Designing an antibody Fv against ribosomal protein uS11

The target is small ribosomal subunit protein uS11 from Rubrobacter xylanophilus: MGRQRQQRSRGSRSRRRVRKNISTAVVHIKSSFNNTIISVTDQEGNVIAWESAGSMGFKGSRKSTPYAAQMTAESAANKAMEHGVKRVDIQVKGHGSGRDMAARTFQAMGIEVLSIKDVTGQPHNGCRPPKRRRG

The starting Fv, numbered sequentially along each chain, is: VH: EVQLLESGPGLVKPSQTLSLTCTVSGGSISNFYYNWSWIRQHPGKGLEWIGYIFVNGVTHYNPSLKSRVAMSVDTSKNQFSLTLSSVTAADTAVYYCARRSSGIIALDIWGQGTLVTVSS VL: DIQMTQSPSSLSASVGDRVTIACRASQSIYGFLNWYQQKPGKAPKLLIYAADDLHSGVPSRFSGSGSGTDFTLTISSVRPEDFATYFCQQGDVTTSTFGQGTKVDIK

All structures and effects of substitutions here are inferred from computer predictions, and none is measured.

Q: Step 1 makes heavy-chain F32V, Y33R, H60Y and I104N. F32 rests against target M81 and E82, Y33 against target N78, and H60 touches target A108 and hydrogen-bonds to its backbone. I104 has no consistent contact. What happens?

A: Predicted affinity decreases sharply, and the parent, our best design so far, stays. No reliable bound arrangement emerges. Disturbing three contacting rings at once may be too much, but no single substitution can be blamed.

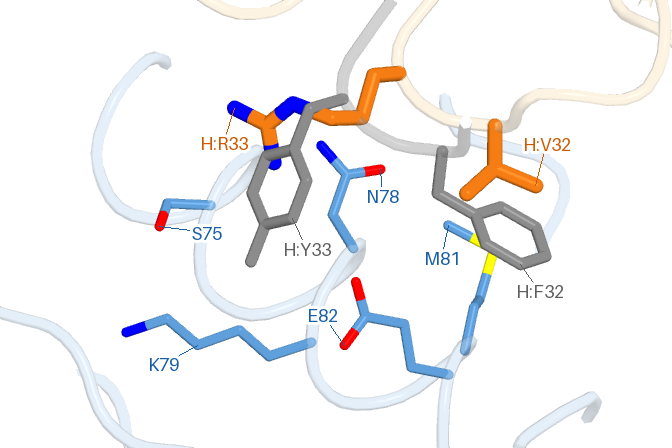
Heavy-chain F32V and Y33R near target N78, M81 and E82, with old side chains gray, new ones orange and target residues blue. The close-ups each come from a single predicted structure, whose polar contacts are dashed; the text goes by what most predictions agree on, which may be fewer bonds.

Q: Step 2 makes light-chain G31L in CDR-L1 and V93I in CDR-L3. G31 makes no lasting contact, while V93 touches target Q70, E74 and T105. How does the pair fare?

A: Predicted binding is improved, and both carry forward. L31 lies against target Y67, and I93 meets target E74, A108 and M109. Both add nonpolar surface beside nonpolar parts of the target, a plausible reason for the gain, though their shares cannot be separated.

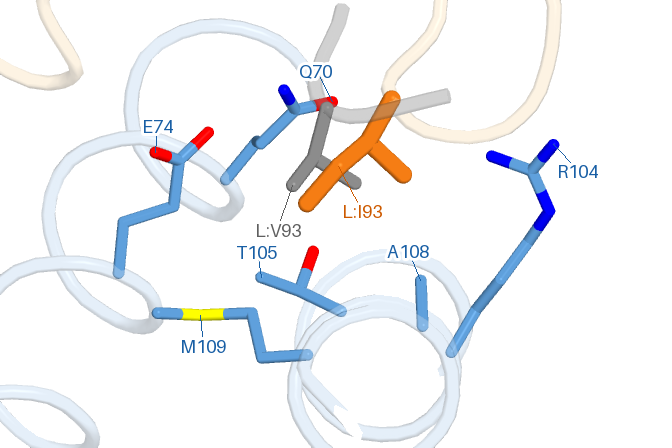
Light-chain V93I beside target Q70, E74, T105, A108 and M109.

Q: Step 3 combines heavy-chain F32M and I104N with light-chain D52I and I93M. In this parent, heavy-chain F32 touches target N78, M81 and E82, and the backbones of F32 and I104 hydrogen-bond to target N78 and Y67, respectively. Light-chain D52 forms a salt bridge with target R62, and I93 touches target E74, A108 and M109. What follows?

A: The set is predicted to weaken binding and is dropped. Light-chain M93 reaches more of the target, but heavy-chain M32 keeps only target M81. Both hydrogen bonds and the salt bridge vanish, and heavy-chain I105 loses target Q70. These losses probably outweigh the methionine's added reach.

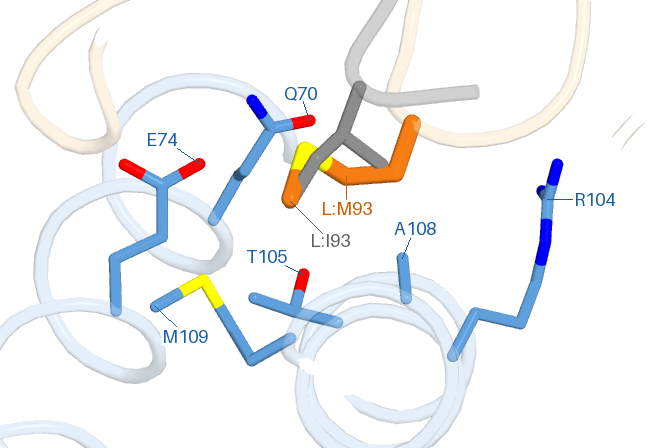
Light-chain I93M among target Q70, E74, T105, A108 and M109.

Q: Step 4 tries heavy-chain Y33F, N56D and I104F with light-chain D92T. Y33 grazes target N78, N56 hydrogen-bonds to the backbone of target M109, and the I104 backbone bonds to target Y67. D92 has no regular partner. What should we expect?

A: Predicted binding is greatly reduced, so the parent stands. The complex cannot be placed with confidence. Aspartate lacks asparagine's side-chain hydrogen-bond donor, which could matter at heavy-chain 56, but the other substitutions may also contribute.

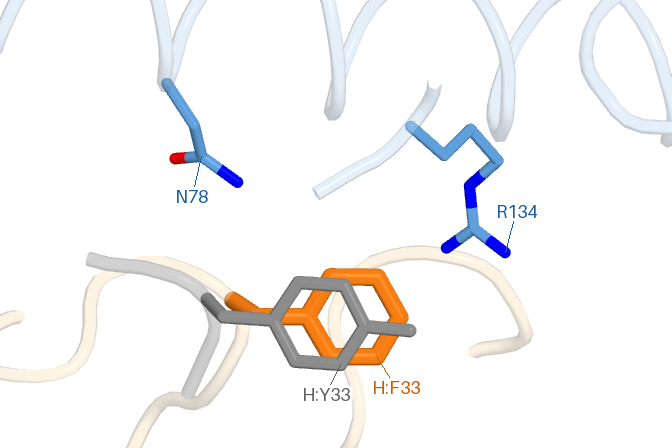
Heavy-chain Y33F near target N78 and R134, with the variant overlaid on the parent's pose.

Q: Step 5 makes heavy-chain F32Y and light-chain L31Y, F32R and D52P. Heavy-chain F32 sits against target N78, M81 and E82. Light-chain L31 touches target Y67, F32 covers target P66, Y67, Q70 and M101, and D52 pairs with target R62. Where does this lead?

A: Predicted affinity decreases, and none is kept. Heavy-chain Y32 preserves the old contacts, and light-chain Y31 adds target R62 and T65. However, light-chain R32 retains only target Y67, and P52 cannot form the salt bridge. Losing that bridge and an aromatic cover over a largely nonpolar patch is the likely cost.

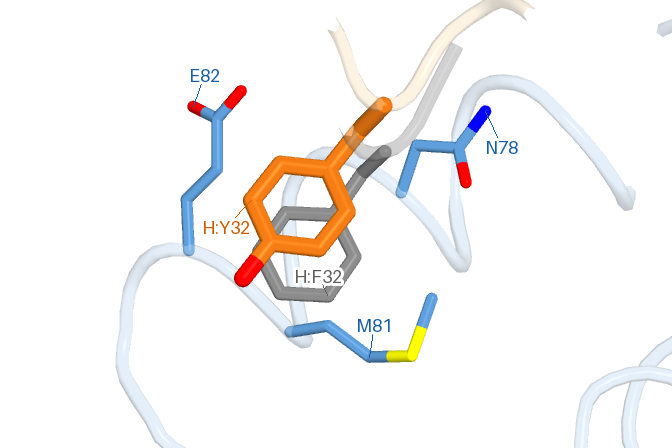
Heavy-chain F32Y against target N78, M81 and E82.

Q: Step 6 makes only heavy-chain Y33D, in CDR-H1, where the tyrosine just brushes target N78. What does exchanging a ring for a small acid do?

A: It is predicted to strengthen binding, and D33 joins the parent. The aspartate also only brushes target N78. The gain belongs to this substitution, but the contacts do not explain it.

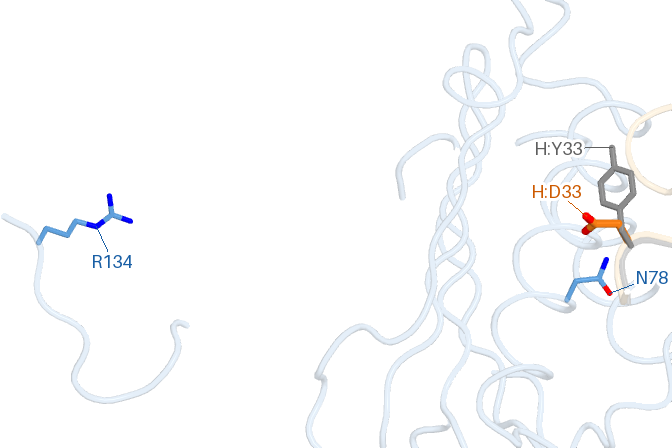
Heavy-chain Y33D near target N78 and R134.

Q: Step 7 makes heavy-chain N56I and V58L in CDR-H2. N56 hydrogen-bonds to the target M109 backbone, and V58 touches G110 in a target loop. How do two larger nonpolar residues do?

A: Predicted binding is reduced, and the parent remains. L58 adds contact with target M109, but I56 only skims target M81 and M109. Isoleucine's side chain cannot hydrogen-bond, and the extra packing apparently fails to compensate.

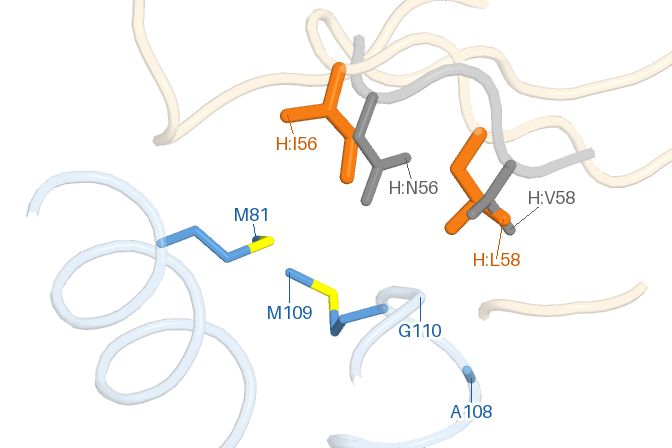
Heavy-chain N56I and V58L beside target M81, A108, M109 and G110.

Q: Step 8 pairs heavy-chain F54P with S102R. F54 in CDR-H2 leans on target M109, and S102 in CDR-H3 sits against target E74. What is the result?

A: A large decrease in predicted affinity rules the pair out, and there is no dependable structure to inspect. Arginine might seem suited to a glutamate, but it may not fit where serine does. Proline, meanwhile, removes an aromatic partner for methionine and constrains the backbone. Either could be responsible.

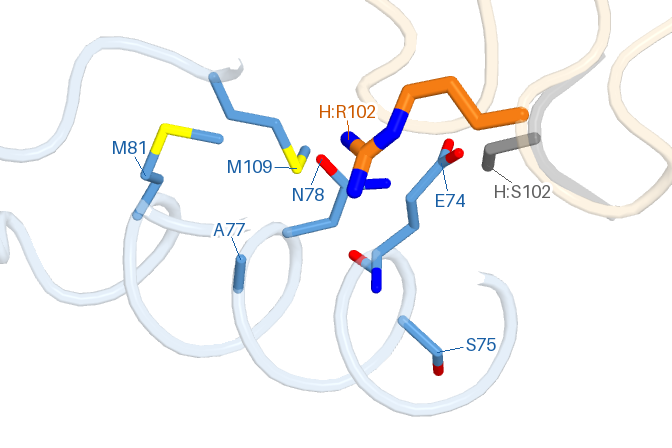
Heavy-chain S102R near target E74, N78 and M81, with the variant superimposed on the parent's pose.

Q: Step 9 makes heavy-chain V58S alone, replacing the valine that touches target G110. What changes?

A: Predicted binding is essentially unchanged, and the parent keeps its valine. S58 makes only glancing contact with target A108, M109 and G110, suggesting that nonpolar packing here contributes little.

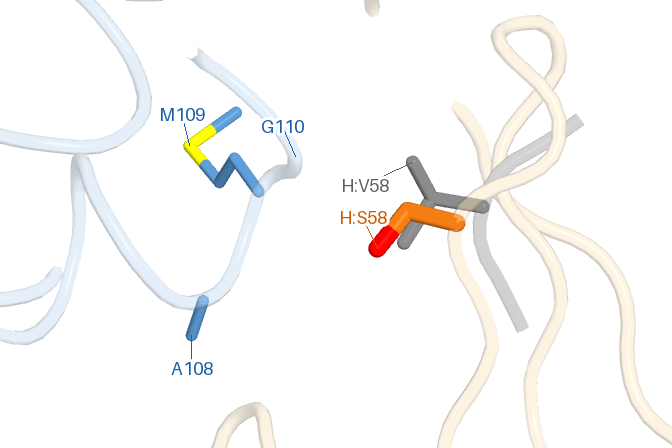
Heavy-chain V58S next to target A108, M109 and G110.

Q: Step 10 makes heavy-chain F54Y, R100K and I105V with light-chain D52S. F54 touches target M109, R100 forms a salt bridge with target E74, and I105 nestles against target Y67, Q70 and M71. D52 pairs with target R62. How does this set compare?

A: It is predicted to weaken binding greatly and is discarded. Heavy-chain Y54 gains a hydrogen bond to target E74, while light-chain S52 hydrogen-bonds to target R62 and light-chain D53 takes over that salt bridge. But heavy-chain K100 loses its partner, and V105 retains only target M71. Heavy-chain S102 also leaves target E74, and light-chain I93 leaves target M109. The CDR-H3 losses are the likeliest cause: similar chemistry need not preserve reach or shape.

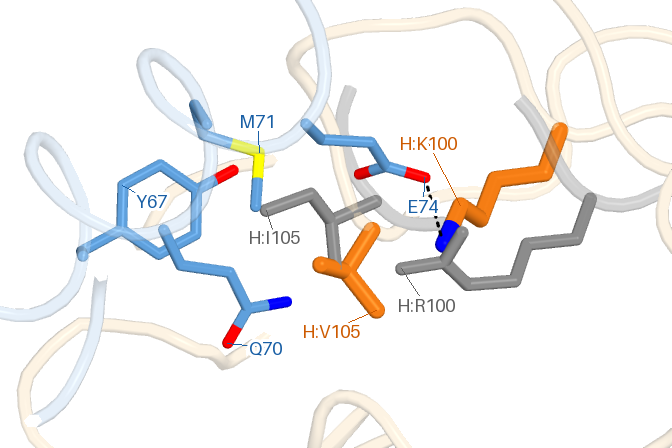
Heavy-chain I105V and R100K facing target Y67, Q70, M71 and E74.

Q: Step 11 makes only heavy-chain I105W, where isoleucine meets Y67, Q70 and M71 on a target helix. What does a larger side chain bring?

A: Predicted affinity falls steeply, so I105 stays. The tryptophan touches target Q70, M71 and E74 and hydrogen-bonds to E74, but loses Y67, and the antibody shifts. Heavy-chain R100 loses its salt bridge, while light-chain F32 and I93 lose target P66 and E74, respectively. The ring seems too bulky to fit without displacing its neighbors.

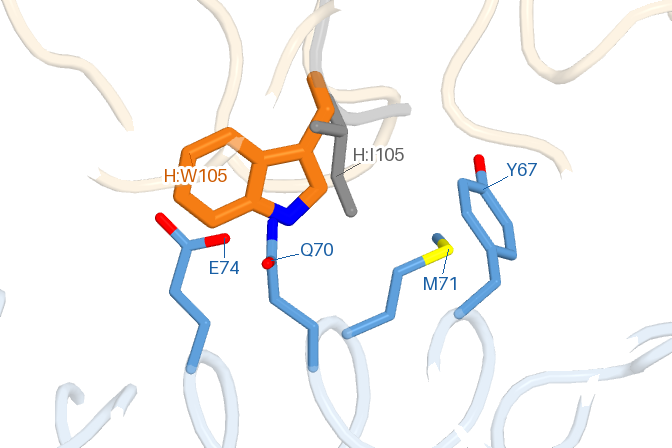
Heavy-chain I105W beside target Y67, Q70, M71 and E74.

Q: Step 12 makes heavy-chain D33Y and F54Y with light-chain L31G and I93V. D33 grazes target N78, F54 touches target M109, L31 touches target Y67, and I93 meets target E74, A108 and M109. What comes of it?

A: Predicted binding is much reduced, and the parent holds. Heavy-chain Y33 and Y54 keep similar contacts, but light-chain G31 hardly reaches target Y67, and V93 touches target Q70, T105 and A108. This is the starting sequence plus heavy-chain F54Y, so undoing the earlier gains probably explains much of the drop.

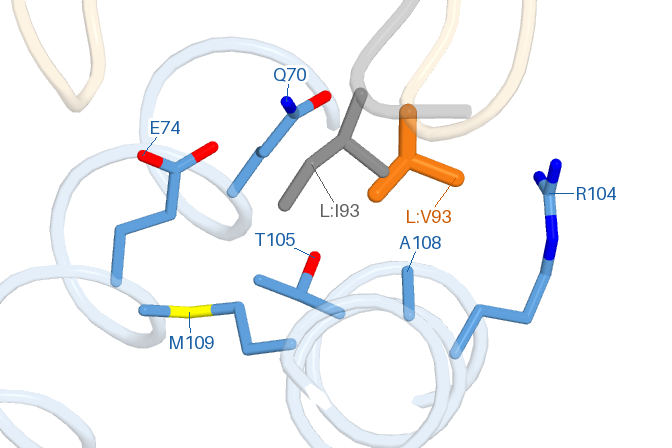
Light-chain I93V near target Q70, E74, T105, A108 and M109.

Q: Step 13 makes heavy-chain I105E and light-chain D92Q. I105 lies against target Y67, Q70 and M71, and in this parent D92 forms a salt bridge with target R104. What is the effect?

A: The pair is predicted to weaken binding severely and is set aside. E105 still touches target Y67 and M71 and hydrogen-bonds to Q70, but brings a negative charge close to target E74. Q92 gives up the salt bridge and only brushes target Q70 and M101. Repulsion and the lost charge pair plausibly both contribute.

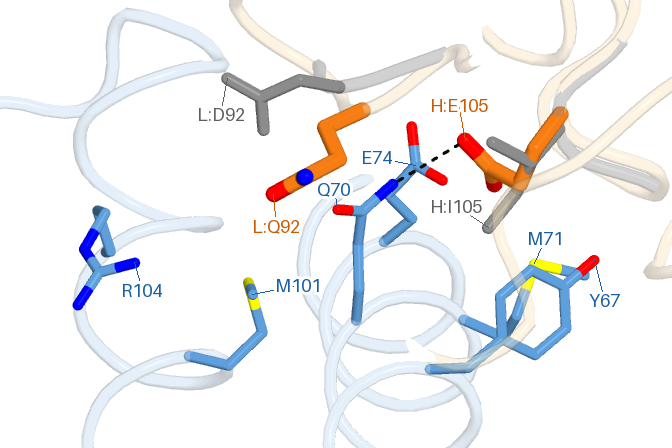
Heavy-chain I105E and light-chain D92Q with target Y67, Q70, M71, E74, M101 and R104.

Q: Step 14 makes heavy-chain N35Q and V58S with light-chain D53Q and I93V. Neither N35 nor D53 has a steady contact. V58 touches target G110, and I93 touches target E74, A108 and M109. How does it turn out?

A: Predicted affinity increases, and all four are kept. Heavy-chain Q35 lightly touches target E74, N78 and M109, and S58 skims target A108 and G110. Light-chain Q53 remains out of contact, and V93 holds target A108 and M109. The antibody shifts, and heavy-chain S102 gains a hydrogen bond to target N78. This reseating may explain the gain, but no one substitution can take the credit.

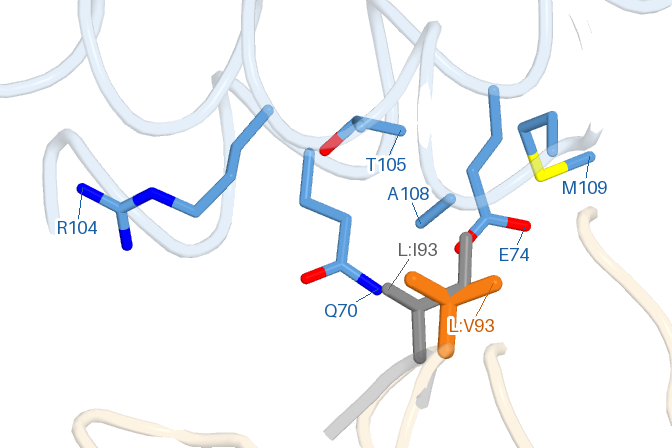
Light-chain I93V alongside target E74, A108 and M109.

The best design comes from step 14 and is predicted to bind far more strongly than the start, with a confidently modelled interface. It carries heavy-chain Y33D, N35Q and V58S and light-chain G31L and D53Q: VH: EVQLLESGPGLVKPSQTLSLTCTVSGGSISNFDYQWSWIRQHPGKGLEWIGYIFVNGSTHYNPSLKSRVAMSVDTSKNQFSLTLSSVTAADTAVYYCARRSSGIIALDIWGQGTLVTVSS VL: DIQMTQSPSSLSASVGDRVTIACRASQSIYLFLNWYQQKPGKAPKLLIYAADQLHSGVPSRFSGSGSGTDFTLTISSVRPEDFATYFCQQGDVTTSTFGQGTKVDIK

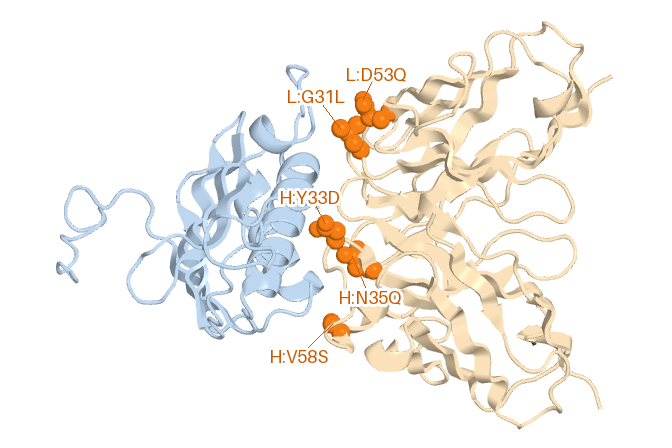
The whole final complex, with the target pale blue, the binder pale orange and side chains that differ from the start as orange spheres.

What, then, does this mostly helical site want? The predictions favor a medium-sized nonpolar residue, isoleucine, at heavy-chain 105 against target Y67, Q70 and M71. Beside it they favor heavy-chain R100 pairing with target E74, and a small polar S102 hydrogen-bonding to target E74 and N78. Light-chain Y30, L31, F32 and A50 supply aromatic and aliphatic cover for target P66, Y67 and M101.

Around target A108 and M109, the favored designs pack heavy-chain F54 and light-chain V93 and T94, with heavy-chain N56 and H60 hydrogen-bonding to the target backbone. Heavy-chain F32 lays a ring against target N78, M81 and E82. Heavy-chain 58 tolerates serine, and 33 favors aspartate over tyrosine for unclear reasons, even though it ends up near the like-charged target E82.

The clearest thing to avoid is tryptophan's bulk at heavy-chain 105. Evidence from combined substitutions also argues against shrinking that residue or making it acidic, replacing heavy-chain R100 or N56, and removing the aromatic rings at heavy-chain 32 and 54 or light-chain 32.